# Substitutions in a minibinder against a Dyadobacter HigB toxin

An isoleucine on a helix near the target's N terminus sits in the middle of this site, with charged side chains around it and a short strand nearby. The target is a HigB family toxin from a type II toxin-antitoxin system of Dyadobacter, and the binder is an 82-residue minibinder. Every structure and every effect on binding described here is computed, not measured.

Target sequence: MLIEGTRILIKLKLKNQGNTKLTKAIENLIADFESIECISTENFQTLRKDADKVHSNGIYFLNIHHHRVLVLIEFEENEATVLWAGSHDEYVSIFKNNKRSIEKWLKSNNILK

Starting binder: QNLDGKRAIIRTARKKGHLYVLLSSDDGSERFFIEVLVPWPSPEAMDFMSRLLAYEDKDAAKALAVAEEFAGKGLVSLRPLN

The predicted pose of the binder on its target:
Amino acid sequence: MLIEGTRILIKLKLKNQGNTKLTKAIENLIADFESIECISTENFQTLRKDADKVHSNGIYFLNIHHHRVLVLIEFEENEATVLWAGSHDEYVSIFKNNKRSIEKWLKSNNILK
Amino acid sequence: QNLDGKRAIIRTARKKGHLYVLLSSDDGSERFFIEVLVPWPSPEAMDFMSRLLAYEDKDAAKALAVAEEFAGKGLVSLRPLN
């Protein structure tokens, strides 16, 4: 699978130099995406059991060592796009742990209409 | 060619363990394809990205100068796109 938007994960690594658990979790996430042919939501969530589907368009939150990553998966294109990454506290501040705030963020960022 | 007064747009992708970078001016008039030639992650690859990303949404000419420097060291390939 092609992974786009990886600059977001690179910036997270650079911001968190010395956090070896986070750094390894980021590279493991990328390796998981590179190693799979995503056929469906069920197949993806079997590989990433921490995946929380937050929109029917194939948008998920993932957990990586006290951080959250928002991804779009386009199964037909065999592509994943990193949309956002941040600490748990940043996740709570921006998304307020609810679907309405997540959808609002997606619309404000031209990911949804 | 002419990056004066333009901002850098940086896109990155991973496929089969390789890191690819598209460096563009914000108006889309200048685009450059970059392949990182050293393993990811490595100190050299991280240094390149740290210096390149320092110019994200900033001075596009300085972003290109970083890519040219690393290309001169053989650490990335750099080619313009039309």

In the starting model, the binder's first strand runs along target residues Leu2 to Thr6, while binder Leu19, Trp40 and Met49 gather around that isoleucine, target Ile10. Each mutant is compared with the parent, meaning the best design up to that point.

## 1. Binder Ile10 to Gln

The binder's own Ile10, in its first strand, only grazes target Arg7. Replacing it with Gln is predicted to be severely damaging, and the mutant has no reliable bound model. So faint a contact cannot explain this. The isoleucine may instead support the binder's fold, a job poorly suited to a polar amide.

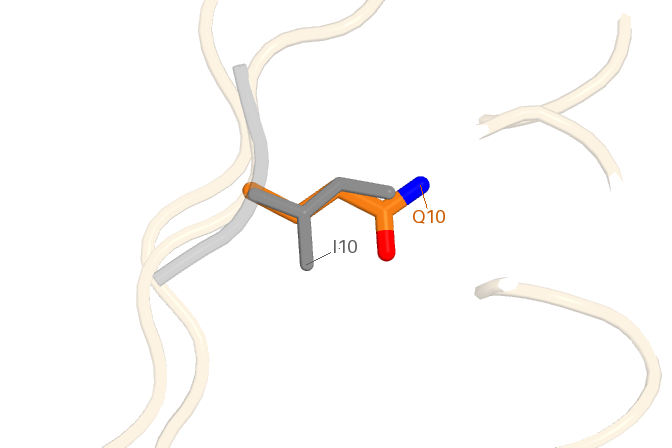
Binder Ile10 to Gln, with no target residue near enough to draw; close-ups show the old side chain in gray, the new one in orange and target residues in blue. The close-ups each come from a single predicted structure, whose polar contacts are dashed; the description keeps to bonds found in a majority of the models.

## 2. Binder Leu53 to Phe

Leu53, in the binder's first helix, rests against target Lys11. Phe here is predicted to be advantageous, and the mutant becomes the parent.

The ring reaches target Arg7, Ile10 and Leu14 as well as Lys11. It probably fills a shallow hydrophobic patch, formed by the nonpolar residues and the carbon stems of the basic ones, that leucine only partly covers. Elsewhere, binder Ala13 gains a backbone hydrogen bond to target Thr6, and binder Arg11 loses its salt bridge to target Glu4.

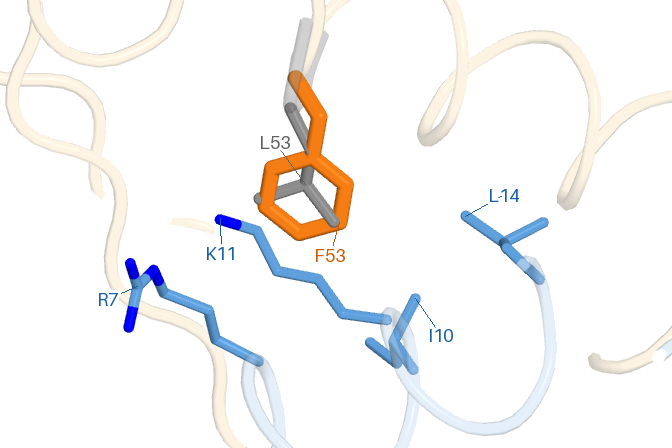
Binder Leu53 to Phe, with target Arg7, Ile10, Lys11 and Leu14.

## 3. Binder Ala13 to Pro

Ala13, in the first strand, touches target Glu4 and hydrogen-bonds through its backbone to target Thr6. The substitution to Pro is predicted to be highly damaging, leaving no credible complex. Proline has no amide hydrogen and restricts the backbone, so it likely distorts the stretch that pairs with the target.

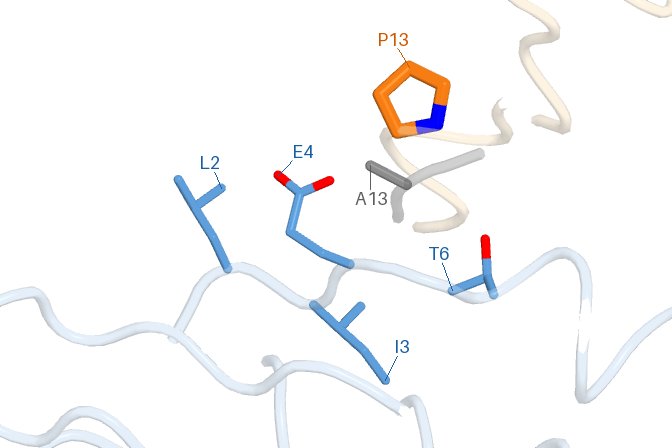
Binder Ala13 to Pro, with target Leu2, Ile3, Glu4 and Thr6.

## 4. Binder Pro41 to Asp and Phe53 to Leu

Pro41 sits in a loop against target Lys13 and Glu27, and Phe53 covers target Arg7, Ile10, Lys11 and Leu14. Changing them to Asp and Leu is predicted to be strongly damaging.

Leu53 reaches only Lys11, while Asp41 puts a negative charge close to Glu27. The return to leucine presumably gives up the earlier gain, and charge repulsion may add to the cost, although the two effects are not separated here.

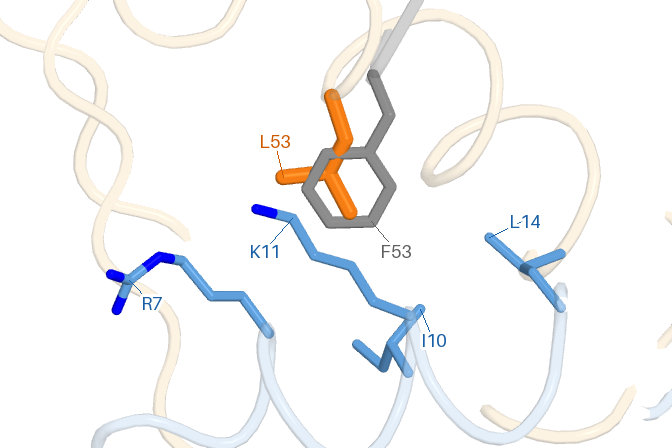
Binder Phe53 to Leu, with target Arg7, Ile10, Lys11 and Leu14.

## 5. Binder Leu19 to Val and Glu56 to Tyr

Leu19, in the second strand, contacts target Ile10, and Glu56, in a loop, forms salt bridges with target Arg7 and Lys11. With Val and Tyr in their places, the effect is predicted to be very damaging, and no dependable binding mode emerges. Valine may be too short to reach Ile10, and tyrosine lacks the charge to pair with the basic residues. Either could be responsible.

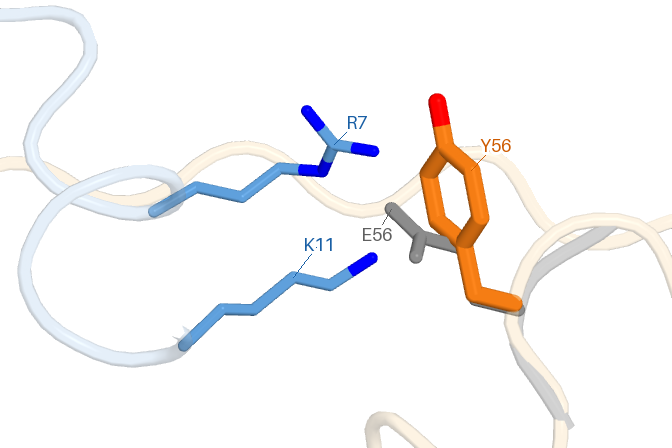
Binder Glu56 to Tyr, laid onto the parent's pose, with target Arg7 and Lys11.

## 6. Binder Ala13 to Gln

Ala13 offers a small methyl group to target Glu4 and a backbone hydrogen bond to target Thr6. Gln at this position is predicted to be severely damaging.

The new side chain touches target Leu2 instead, and the strand pairing frays. Binder Thr12 and Arg14 lose their backbone hydrogen bonds with target Gly5 and Ile3, respectively, and binder Lys15 leaves Leu2. A long side chain seems to keep the strands from lying close together.

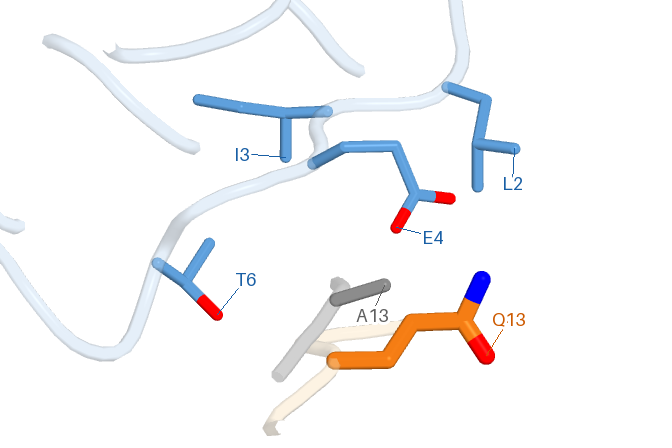
Binder Ala13 to Gln, with target Leu2, Ile3, Glu4 and Thr6.

## 7. Binder Gly17 to Ala and Glu56 to Gln

The backbone of Gly17, in a loop, hydrogen-bonds to target Glu34, while Glu56 pairs with target Arg7 and Lys11. Substituting Ala and Gln is predicted to be highly damaging, with the binder no longer placed convincingly. Gln keeps glutamate's shape but removes its charge, and Ala may strain a turn that needs glycine's flexibility. The blame cannot be divided between them.

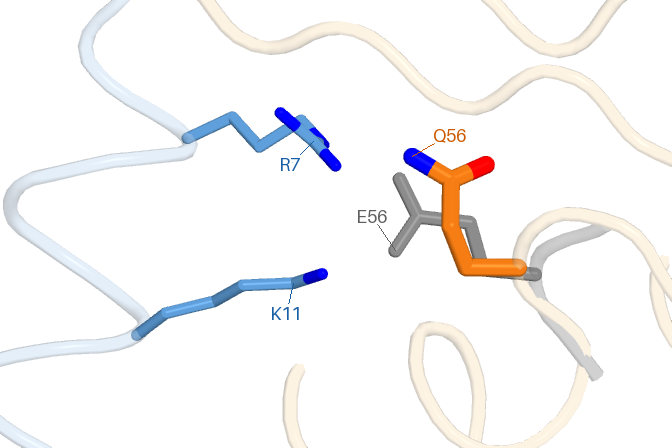
Binder Glu56 to Gln, laid onto the parent's pose, with target Arg7 and Lys11.

## 8. Binder Arg14 to Val

Arg14, in the first strand, pairs its backbone with target Ile3, lies against Ile3, Thr6 and Ile30, and makes a salt bridge with Glu27. Val is predicted to be damaging in this parent.

It keeps the backbone pairing and the contacts with Thr6 and Ile30, but the salt bridge disappears, as does the hydrogen bond from binder Trp40 to target Glu27. The cost plausibly comes from leaving Glu27 without the polar partners it has in this particular design.

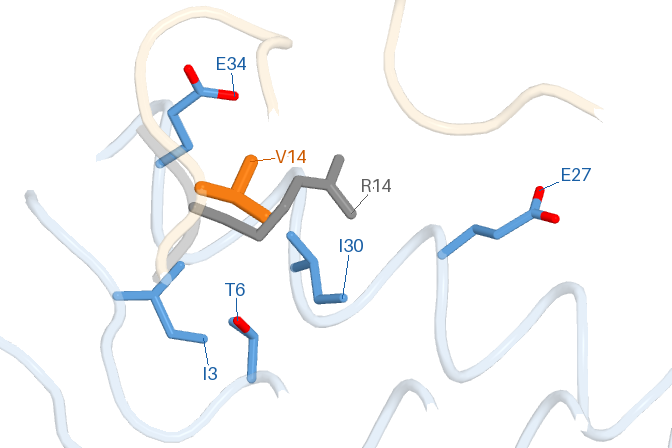
Binder Arg14 to Val, with target Ile3, Thr6, Glu27, Ile30 and Glu34.

## 9. Binder Arg14 to Val and Met49 to Leu

Here the change at Arg14, the partner of target Glu27, is combined with one at Met49, a helix residue touching target Ile10. The pair is predicted to be strongly damaging, more so than Val14 alone.

Target Glu27 again loses its polar partners. Leu49 still touches target Ile10, but binder Leu19 no longer does. The extra cost points to Leu49, whose branched side chain may fit this cluster less well than flexible methionine.

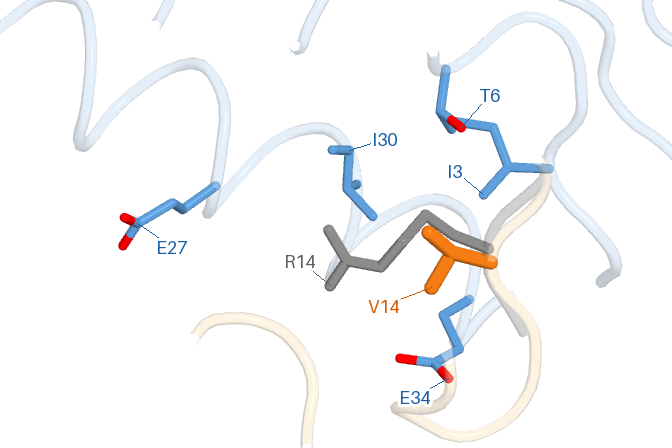
Binder Arg14 to Val in the double mutant, with target Ile3, Thr6, Glu27, Ile30 and Glu34.

## 10. Binder Glu56 to Asn

Glu56, which bridges to target Arg7 and Lys11, now changes on its own. Asn is predicted to be severely damaging, and no trustworthy complex results. It is both shorter and neutral, so the loss of the salt bridges is the likely cause. The same loss could account for the earlier mutants carrying Tyr or Gln here.

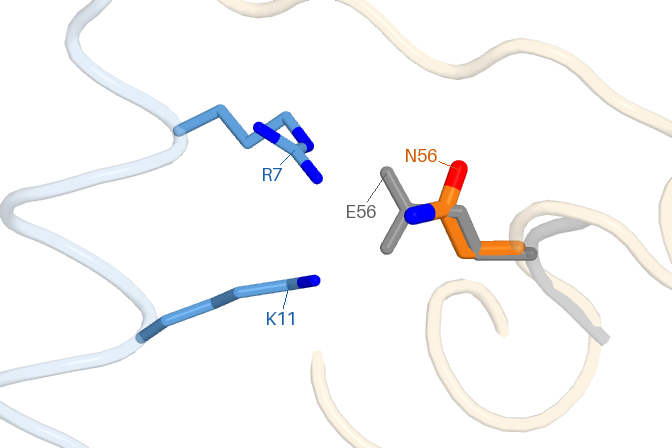
Binder Glu56 to Asn, laid onto the parent's pose, with target Arg7 and Lys11.

## 11. Binder Met49 to Glu and Glu56 to Phe

Met49 lies against target Ile10, and Glu56 balances the charges of target Arg7 and Lys11. Exchanging them for Glu and Phe is predicted to be very damaging, and the binder's placement becomes uncertain. A charge enters a hydrophobic cluster while another leaves its basic partners. Both changes look unfavorable, but neither is isolated.

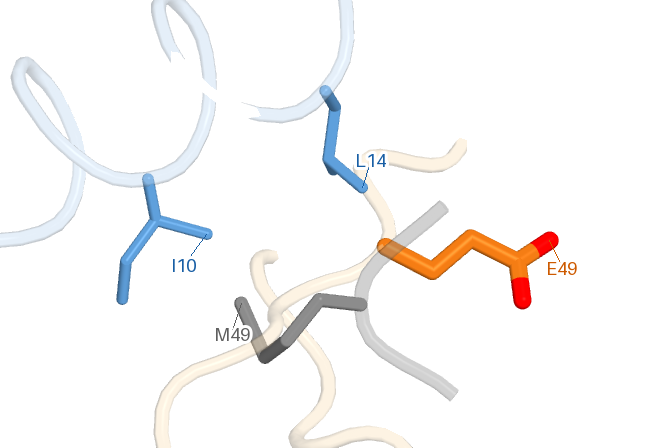
Binder Met49 to Glu, with target Ile10 and Leu14.

## 12. Binder Thr12 to Gly

Thr12, in the first strand, pairs its backbone with target Gly5 and Thr6. Its side chain hydrogen-bonds to Thr6 and the backbone of Arg7, and it touches Arg7 and Ile10 of the target.

Gly is predicted to be highly damaging, with no well-defined bound state. Removing the side chain takes away the hydroxyl and methyl groups and probably loosens the strand where it meets the start of the target helix.

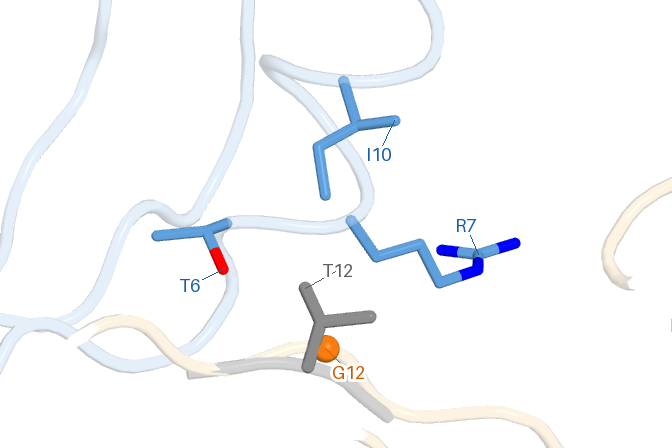
Binder Thr12 to Gly, laid onto the parent's pose, with target Thr6, Arg7 and Ile10.

## 13. Binder Lys15 to Asp and Pro41 to Asn

Lys15, in the first strand, touches target Leu2, and Pro41 touches target Lys13 and Glu27. Together, Asp15 and Asn41 are predicted to be advantageous, and both pass into the new parent.

Asp15 stays against Leu2, and Asn41 sits by Glu27 without the like charge that Asp brought there. Binder Trp40 now leans on target Glu27 and Ile30, while its hydrogen bond to Glu27 and the salt bridge from binder Arg14 to Glu27 are lost. The contacts do not clearly explain the gain, and neither substitution can be credited alone.

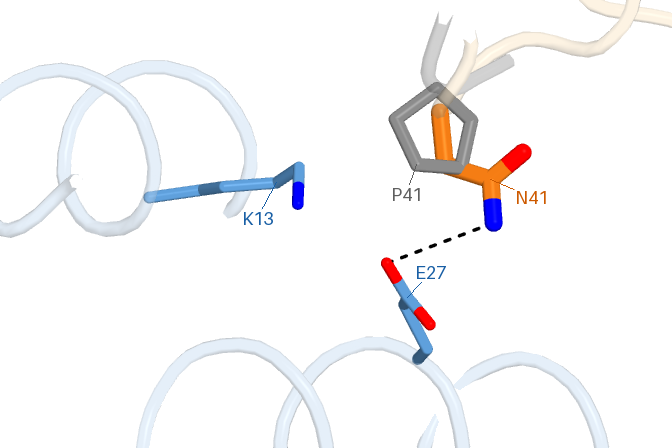
Binder Pro41 to Asn, with target Lys13 and Glu27.

## 14. Binder Arg14 to Ile

In this parent, Arg14 forms its salt bridge with target Glu34, and it still pairs with target Ile3 and contacts Thr6 and Ile30. Ile is predicted to be advantageous and is carried forward.

Ile14 keeps all but the salt bridge, and the backbone of binder Lys16 gains a hydrogen bond to Glu34. A beta-branched, nonpolar side chain should suit both the strand and the surface of Ile30. Arginine may be easier to give up now that it no longer engages Glu27.

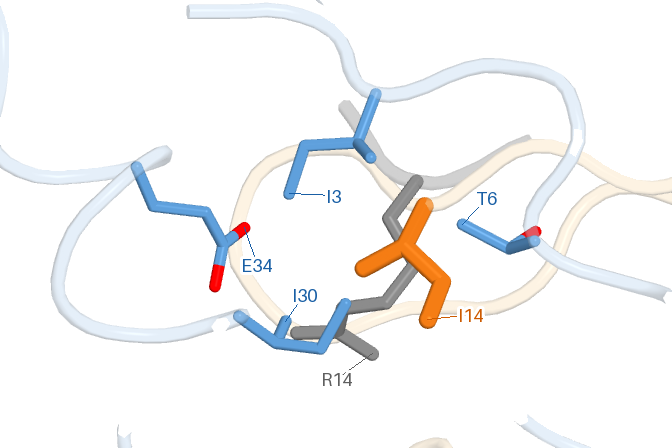
Binder Arg14 to Ile, with target Ile3, Thr6, Ile30 and Glu34.

## 15. Binder Ile14 to Val

Ile14 pairs with target Ile3 and rests against target Thr6 and Ile30. Shortening it to Val is predicted to be tolerated, with essentially no change, so the parent keeps Ile.

The contacts are the same, suggesting that isoleucine's extra carbon matters little. Valine's cost in mutant 8 therefore seems to reflect what arginine was doing in that earlier parent, more than a poor fit of valine itself.

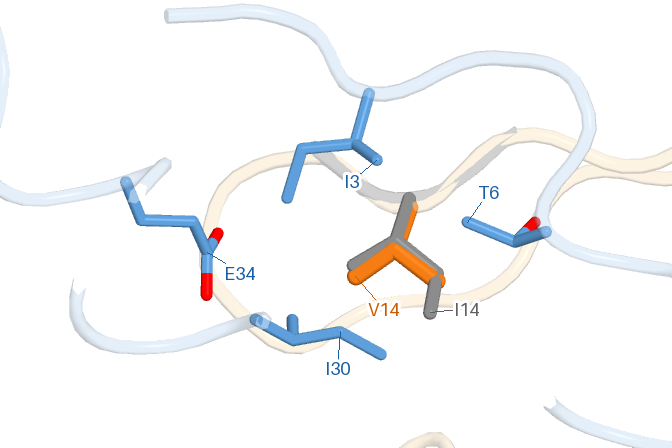
Binder Ile14 to Val, with target Ile3, Thr6, Ile30 and Glu34.

## 16. Binder Ser50 to Glu

Ser50, in the first helix, touches target Leu14. Glu is predicted to be tolerated but brings no clear gain, and Ser stays. The contact with Leu14 persists, and the position is probably exposed enough for the carboxylate to remain in water.

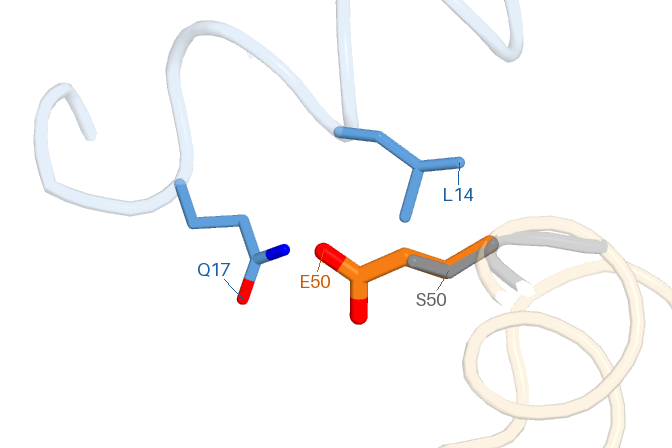
Binder Ser50 to Glu, with target Leu14 and Gln17.

## 17. Binder Phe53 to Tyr

Phe53 spans target Arg7, Ile10, Lys11 and Leu14. Adding a hydroxyl to make Tyr is predicted to be damaging, and the parent is retained.

The ring touches the same residues, but binder Thr12 loses its backbone pairing with target Thr6 and its contact with Arg7. The hydroxyl may be awkward to accommodate, nudging the neighboring strand out of place.

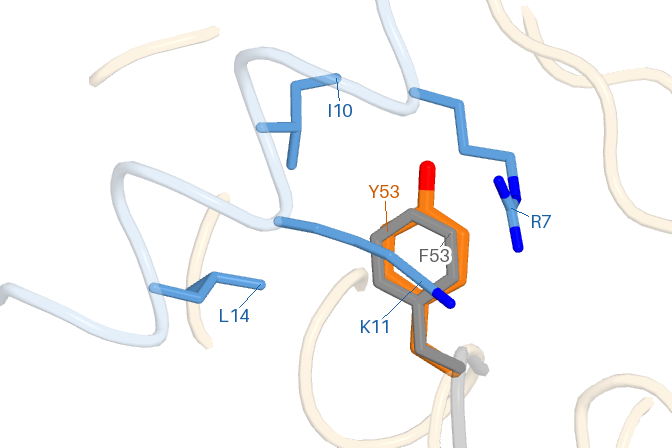
Binder Phe53 to Tyr, with target Arg7, Ile10, Lys11 and Leu14.

## The best design and what the target wants

Mutant 14 is the best overall, carrying Arg14 to Ile, Lys15 to Asp, Pro41 to Asn and Leu53 to Phe. It is predicted to bind far better than the starting design, and its interface is modelled with confidence.

Final binder: QNLDGKRAIIRTAIDKGHLYVLLSSDDGSERFFIEVLVPWNSPEAMDFMSRLFAYEDKDAAKALAVAEEFAGKGLVSLRPLN

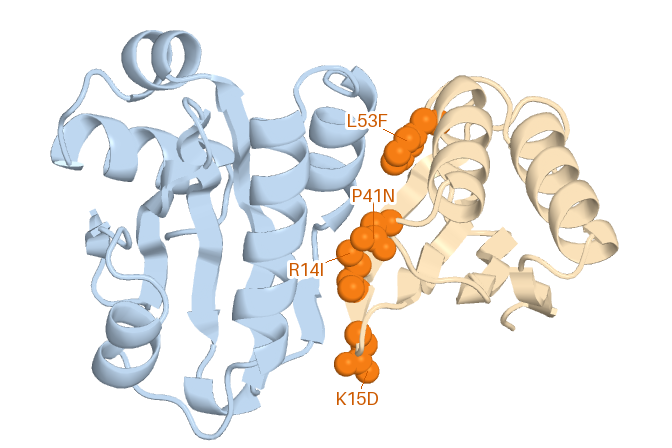
The final complex, with the target in pale blue, the binder in pale orange and the side chains that differ from the start as orange spheres.

The predictions favor a binder strand lying closely along target Ile3 to Thr6, with Thr at binder position 12 and a small Ala at 13. At binder position 14, Ile or Val suits target Thr6 and Ile30 in the final background, though Arg is preferred to Val in the earlier one, where it pairs with target Glu27.

Around target Ile10 and Leu14, they favor a hydrophobic cluster of binder Leu19, Met46, Met49 and Phe53, with Phe ahead of both Leu and Tyr. Beside it, target Arg7 and Lys11 call for the negative charge of binder Glu56. Binder position 50 accepts Ser or Glu, and Asp15 with Asn41 is favored as a pair.

The predictions argue against Gly at binder position 12, Pro or Gln at 13, a neutral residue at 56, and Gln in place of the binder's own Ile10. On evidence from combined substitutions only, they also discourage Leu or Glu at binder position 49 and an acidic residue at 41, next to target Glu27.